Researcher: The target is bacterial aspartate 1-decarboxylase: MLFQILKSKIHRALVTDANVDYEGSVTLDLDLMEAAGLMTHEMVHIWDVTTGDRLYTYVMLPAPRGSGTVCINGSAAHRIKKGHIVILTSFVNLTLEEYKTHKAKKVLVDKNNKIVKVKEE

The starting binder is a nanobody: QVQLQESGGGLVQAGGSLRLSCAASGSIFNIIIMDWDRQAPGKQRELVATITSDGRTYYADSVKGRFTISRDNAKNTVYLQMNSLKPEDTAVYYCNALAWVTKRVAERYWGQGTQVTVSS

Predicted structure:
């Protein structure tokens, strides 16, 4: 039996751009991807703190390290706009045995999406 | 606690060079990333250069080709070599590092900053 468990969370990141006309995805600073354990094309949920909206998409090829990029591409940009605050979450399917030693990565950022703290819990 | 100590700032004429140093000390398991940021009066702080623990680097477009970040792992020290300096490089330069301070917690630490002034 597999359980869907939180793998990582990027807490309260600033949306730096939103482009309706691009292929649906989210483009992230490579620092954020590495801290959250996110791979290109991995599914990610986006919870908009500003509006209460929730959606999911996939992670695009990385933006440059240290850029602070959180760019919403495609139809999600009708809902999630530049300047919004979002939580990005990812999940992993674990057996009960794997769950017993699992620790989720929680990434906290400042107003420029620079990583302030990473916790594994 | 992790402490960062910058040095090497000062006054230089346009076209000149400076080398900034940042030494890290304290309770560190592993430094993940060391950065140089800068803030000019009335402007937002901006990233200048990044170096990861395995030596990968990134530079802001405004300094690419003129600045070089490097590290000495034995000394826990990061350097910023700044060549071909321009008046627009005038700012307070801040060293900062993301470091594992326990096996499960990493935090970002900031130095106090060092003034770089480039005169015409």

Where do they meet?

Modeller: Numbering each chain sequentially, rather than by an antibody scheme, the binder's CDR3 runs along the target's V116 to E120 strand, pairing backbone to backbone. The binder's D35 and D37 form salt bridges with the target's K114, and its R45 forms one with D110. CDR2 rests against the target loop around R65. Every structure and outcome here is computed, so the verdicts reflect a predicted interface rather than a laboratory measurement.

Researcher: What does R56S do to the binder?

Modeller: The modelled interaction gets stronger. In CDR2, R56 forms a salt bridge with the target's E34 but also sits near the positive R65. Serine makes no steady contact, which suggests that relieving the repulsion is worth more than the bridge. This mutant becomes the current lead.

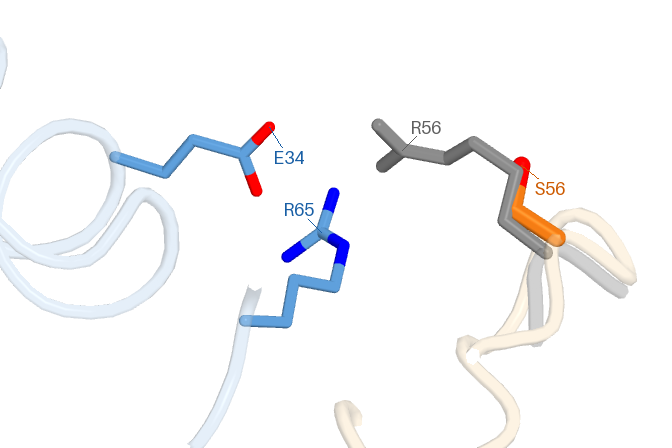
R56S beside the target's E34 and R65, with the old side chain gray, the new one orange and target residues blue. Only one of the repeated predictions is pictured each time, with dashes for its possible hydrogen bonds; the text counts only contacts that most of the models share.

Researcher: How about D35G with A106H?

Modeller: That pair is predicted to be very harmful, and no reliable pose emerges. Glycine removes the CDR1 carboxylate that pairs with the target's K114. Histidine adds bulk in CDR3, where A106 hydrogen bonds through its backbone to the target's V118. Either could be responsible, and neither is kept.

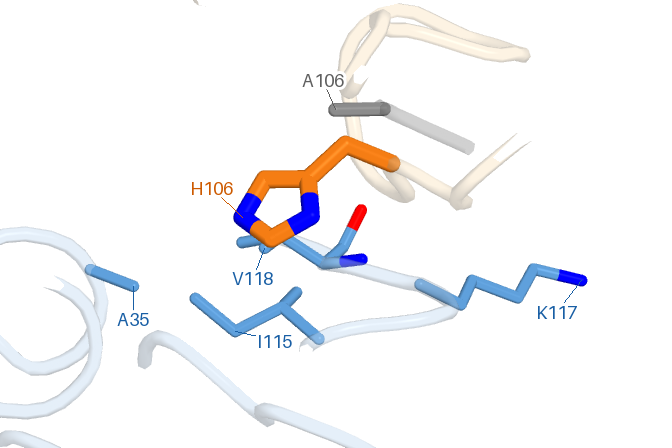
A106H laid onto the earlier pose, near the target's I115, K117 and V118.

Researcher: And V105I together with R108E?

Modeller: They are expected to reduce affinity sharply, leaving the binder's placement uncertain. Both lie in CDR3. V105 rests against the target's K117, while R108 lies against K114 and V116 and hydrogen bonds to the backbones of I115 and V116. Glutamate might seem a better neighbour for K114, but it cannot donate hydrogen bonds as arginine's side chain does. The two mutations' effects can't be separated here.

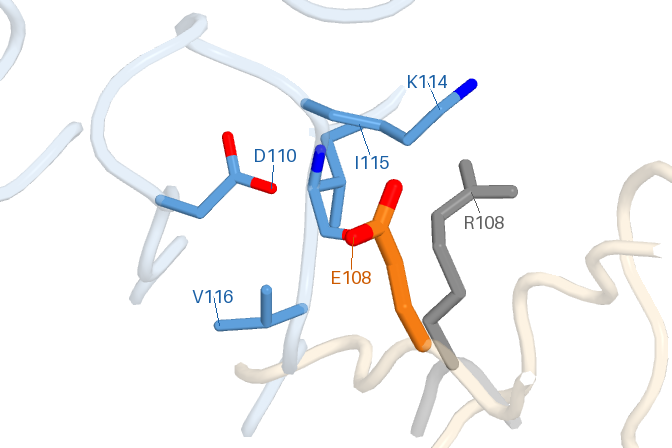
R108E superimposed on the earlier pose, with the target's D110, K114, I115 and V116.

Researcher: What happens with D35P?

Modeller: The modelled interaction gets much weaker, with no dependable pose. Proline cannot replace the aspartate's salt bridge to the target's K114. It also constrains the backbone and lacks an amide hydrogen, so the damage could come from lost charge, a disturbed nanobody fold or both.

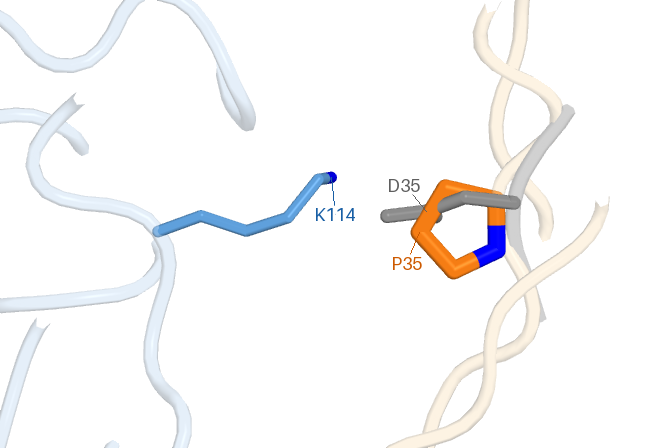
D35P placed on the earlier pose, opposite the target's K114.

Researcher: What about L98F?

Modeller: It is predicted to be strongly harmful. L98, in CDR3, nestles against the target's I115. Phenylalanine keeps that contact and reaches V118 too, but the binder's T50 loses touch with R65 and its W100 with E120. The larger ring probably shifts the binder enough to cost more than it adds.

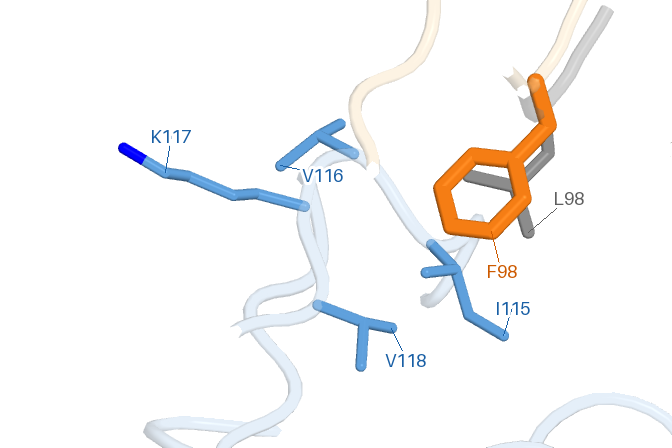
L98F next to the target's I115 through V118.

Researcher: How does R104N fare?

Modeller: It is predicted to be harmless, with no clear gain. This CDR3 arginine lies against the target's K103 and E120, despite sharing K103's charge. Asparagine trades that packing for a hydrogen bond to K103 and keeps the backbone bond to E120, which may be what matters most here. The current lead keeps R104.

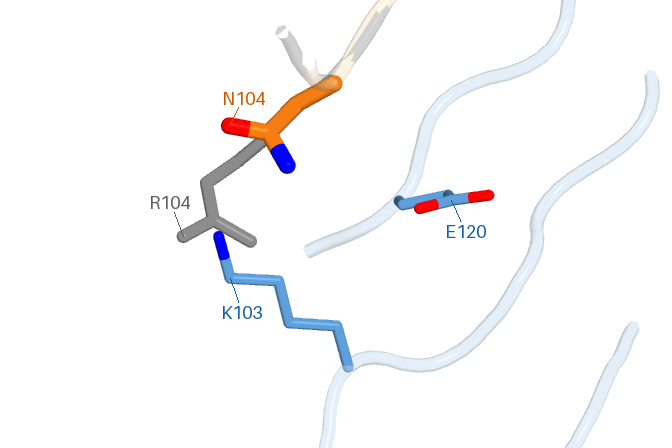
R104N with the target's K103 and E120.

Researcher: And R108V?

Modeller: Expected affinity falls steeply, and the complex has no trustworthy pose. Valine removes a positive charge near the target's K114, but it is short and has no polar tip. I infer that arginine's reach across K114 and V116, and its hydrogen bond to the I115 backbone, outweigh the repulsion.

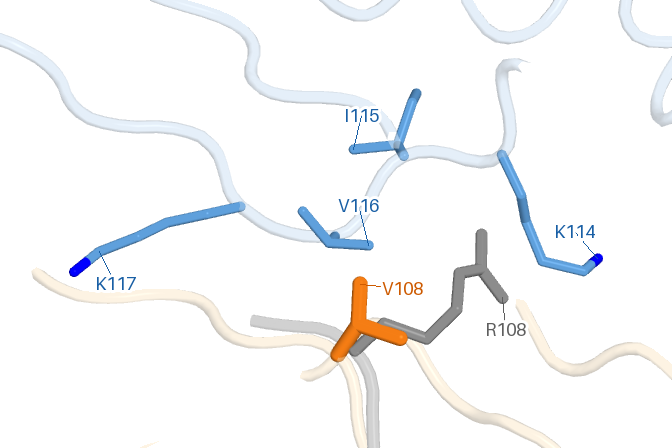
R108V laid onto the earlier pose, along the target's K114 through K117.

Researcher: What comes of L98T with A106V?

Modeller: The modelled interaction becomes far weaker, and no convincing arrangement is found. Threonine offers the target's I115 less hydrophobic surface than leucine does. Valine adds a branched side chain where the binder's backbone pairs with V118. Both are plausible costs, but this mutant doesn't distinguish them.

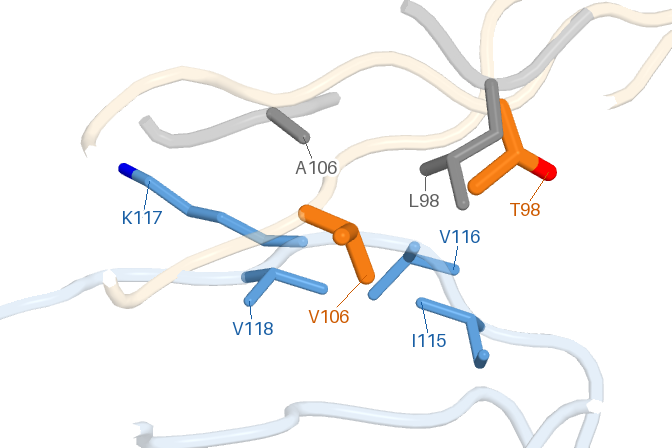
L98T and A106V superimposed on the earlier pose, beside the target's I115 through V118.

Researcher: What does A106F do?

Modeller: It is predicted to be very harmful on its own, again without a reliable pose. Alanine's methyl group takes little room as its backbone bonds to the target's V118, and a phenyl ring probably crowds that pairing. This would also fit the histidine and valine mutants, although each of those carries a second mutation.

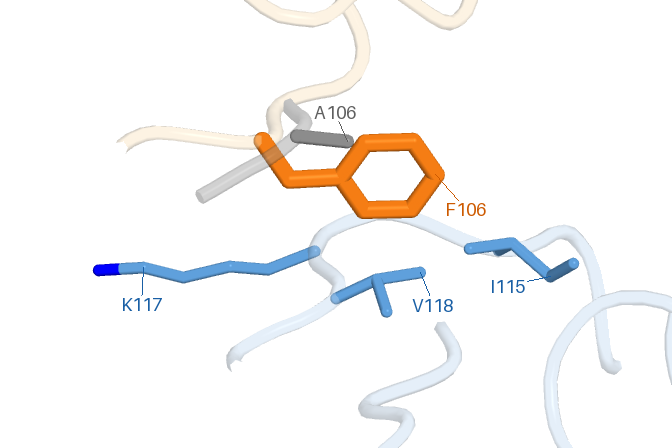
A106F placed on the earlier pose, near the target's I115, K117 and V118.

Researcher: How about Y58N?

Modeller: That is expected to enhance affinity. In the current lead, this CDR2 tyrosine leans on the target's R65. Asparagine instead hydrogen bonds to the R65 backbone, and the binder's S56 gains a hydrogen bond to R65 as well. A smaller polar side chain seems to let CDR2 settle better against this loop. The current lead now carries R56S and Y58N.

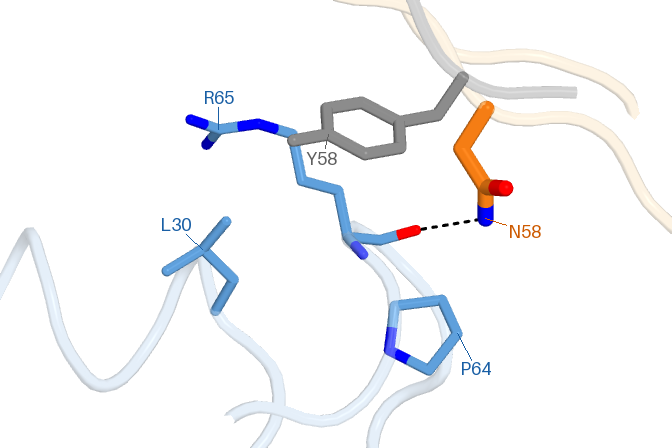
Y58N among the target's L30, P64 and R65.

Researcher: And D54G?

Modeller: The modelled interaction stays about the same. Position 54 is in CDR2, but neither aspartate nor glycine makes a lasting contact with the target, so there is apparently little to gain or lose. The mutation isn't carried forward.

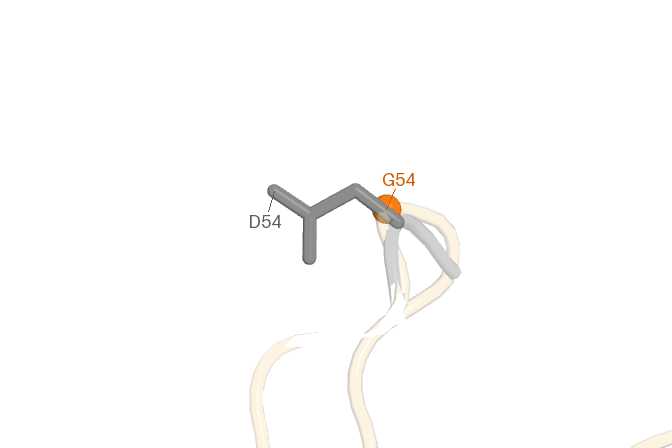
D54G, with no target residue close enough to be drawn.

Researcher: What about I33S combined with R108Y?

Modeller: Together they are expected to reduce affinity greatly, and the pose is unresolved. I33, in CDR1, touches the target's D31 in the current lead, and serine offers less surface for that. Tyrosine puts a rigid ring where the flexible arginine fits along the target's K114 to V116. This pair alone can't show which matters.

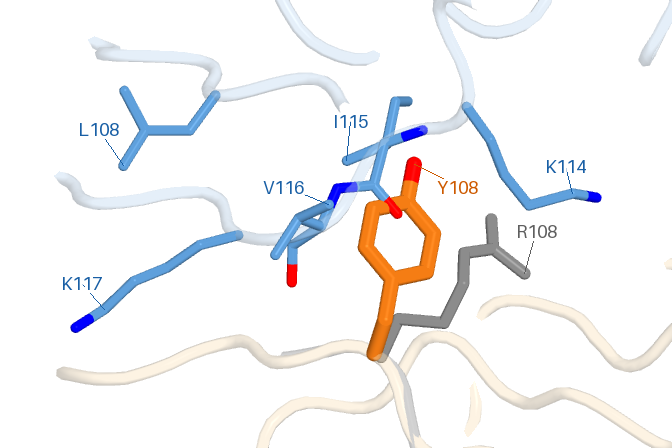
R108Y laid onto the earlier pose, near the target's L108 and K114 through K117.

Researcher: Then what does R108Y do by itself?

Modeller: The modelled interaction is still much weaker. The binder adopts a different pose, with tyrosine against the target's L61 and P62 and hydrogen bonded to the P62 backbone, in place of arginine's contacts with K114 to V116. So R108Y is enough for a large loss, and the effect of I33S remains unknown.

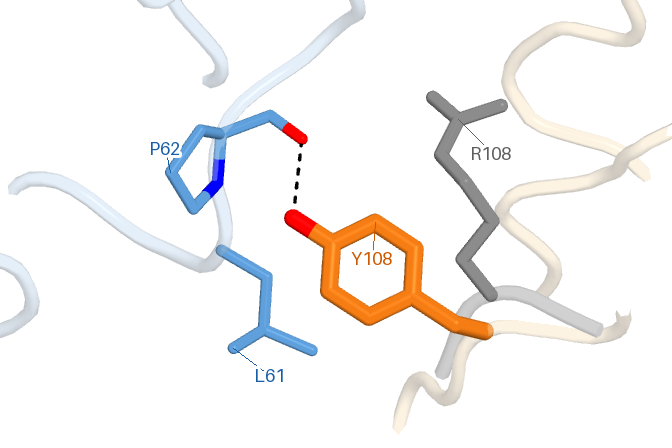
R108Y by the target's L61 and P62, with the old binder laid onto the new pose.

Researcher: How does V105E turn out?

Modeller: It is predicted to be harmless, though no better. Valine rests on the target's K117, whereas glutamate lies against K119 and forms a salt bridge with it. Exchanging one lysine contact for another seems to come out even, perhaps because exposed charges are already well solvated. The current lead keeps valine.

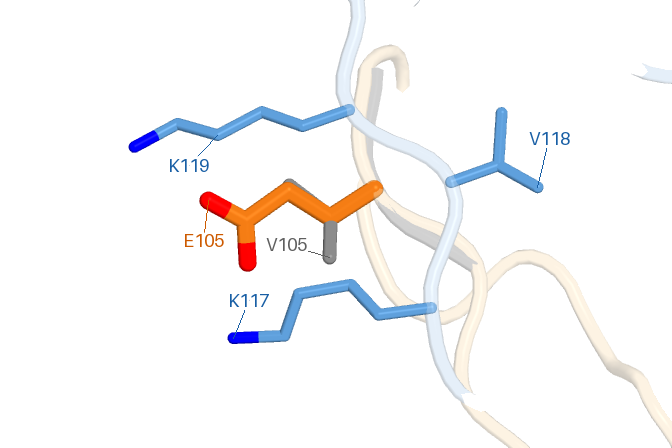
V105E alongside the target's K117, V118 and K119.

Researcher: And D35T with R104D?

Modeller: That combination is predicted to be severely harmful. Threonine only grazes the target's K114, so the salt bridge from position 35 is gone. D104 keeps the backbone bond to E120 and forms a salt bridge with the target's K103, but brings a negative charge near E120. The binder's own K103 also ends up near the target's K103, while the binder's R45 loses its bridge to D110 and its S56 the bond to R65. Given D35P, I suspect the missing D35, but this mutant doesn't isolate it.

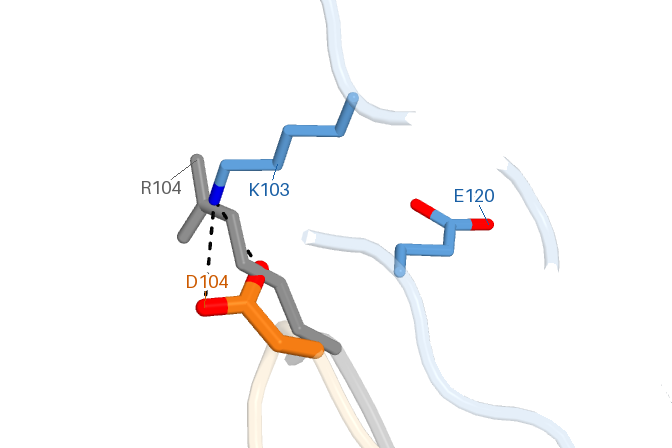
R104D with the target's K103 and E120.

Researcher: What does N58E do?

Modeller: Expected affinity is essentially unchanged. Glutamate lies against the target's R65, without asparagine's backbone hydrogen bond and without forming a salt bridge. That hydrogen bond therefore looks dispensable, and the earlier gain may owe more to replacing the bulky tyrosine. N58 stays.

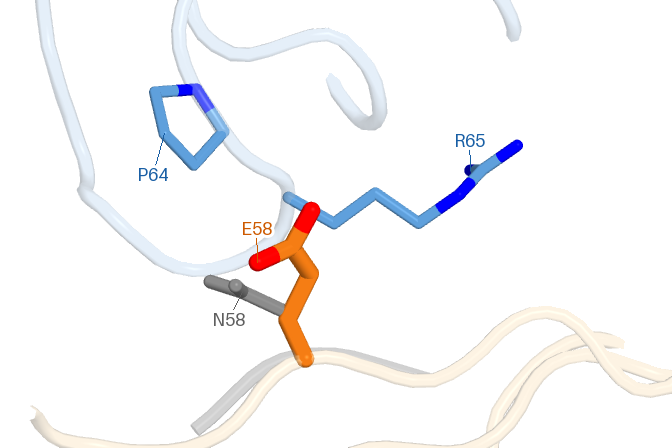
N58E beside the target's P64 and R65.

Researcher: What about I32K and E107L together?

Modeller: The pair is predicted to be helpful. In CDR1, I32 has no steady target contact, while lysine reaches E34 for a salt bridge. In CDR3, leucine gives up glutamate's salt bridge to the target's K117 but still packs against it, presumably along its hydrocarbon stem. The binder's V105 loses its contact with K117. Neither mutation can take the credit alone, and both join the current lead.

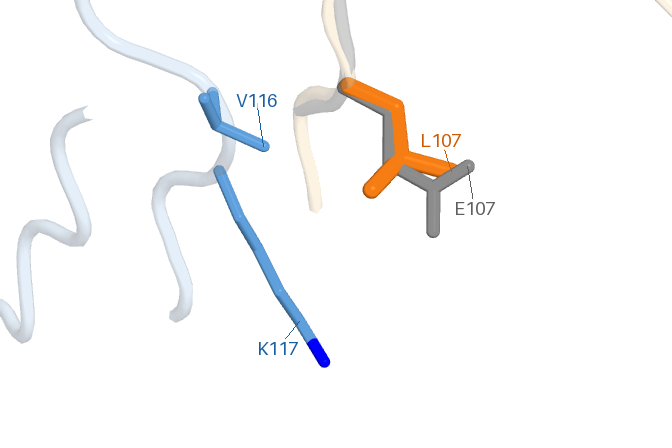
E107L near the target's V116 and K117.

Researcher: And R108P?

Modeller: The modelled interaction weakens drastically, and no credible pose remains. Proline loses arginine's reach to the target's K114 and I115, and its missing amide hydrogen may also break the backbone pairing with V116. As with the other replacements here, the likely problem is losing several roles at once. R108 stays.

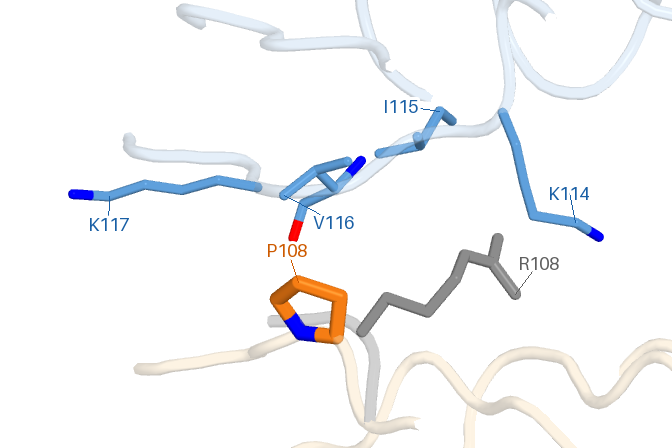
R108P superimposed on the earlier pose, along the target's K114 through K117.

Researcher: Which design comes out best overall?

Modeller: The one carrying I32K, R56S, Y58N and E107L. Its modelled interaction is far stronger than the starting binder's, and its interface is predicted with confidence.

Its sequence is: QVQLQESGGGLVQAGGSLRLSCAASGSIFNIKIMDWDRQAPGKQRELVATITSDGSTNYADSVKGRFTISRDNAKNTVYLQMNSLKPEDTAVYYCNALAWVTKRVALRYWGQGTQVTVSS

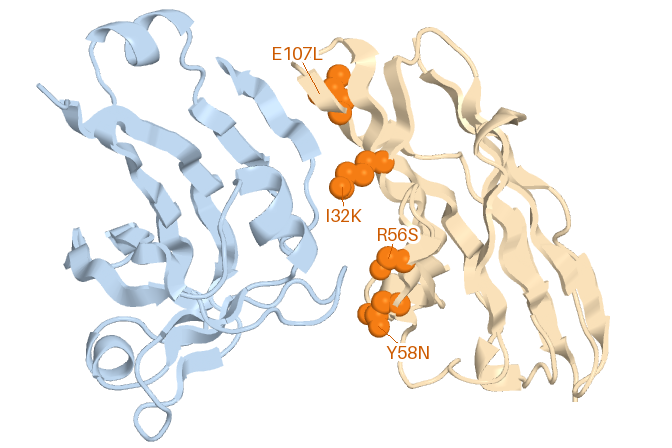
The whole final complex, with the target pale blue, the binder pale orange and side chains that differ from the start as orange spheres.

Researcher: So what does this target want from a binder?

Modeller: The predictions favor a CDR3 that pairs its backbone with the target's V116, V118 and E120, through binder positions 108, 106 and 104. They favor arginine at 108 despite the nearby positive charge, a small alanine at 106, and leucine at 98 against the target's I115. Aspartate at binder position 35 appears important for holding the target's K114. The binder's D37 and W110 also meet K114, and its R45 meets D110, though none of those three is varied.

Around the target's R65, the predictions prefer modest polar side chains: serine at binder position 56, and asparagine or glutamate at 58. Lysine at 32, facing the target's E34, and leucine at 107, against K117, are favored as a pair. Binder positions 54, 104 and 105 tolerate glycine, asparagine and glutamate respectively.

The changes to avoid are replacing the binder's R108 or D35, adding bulk at 98 or 106, and putting arginine at 56 beside the target's R65. A new contact is no guarantee of a predicted gain, especially when established contacts are lost elsewhere.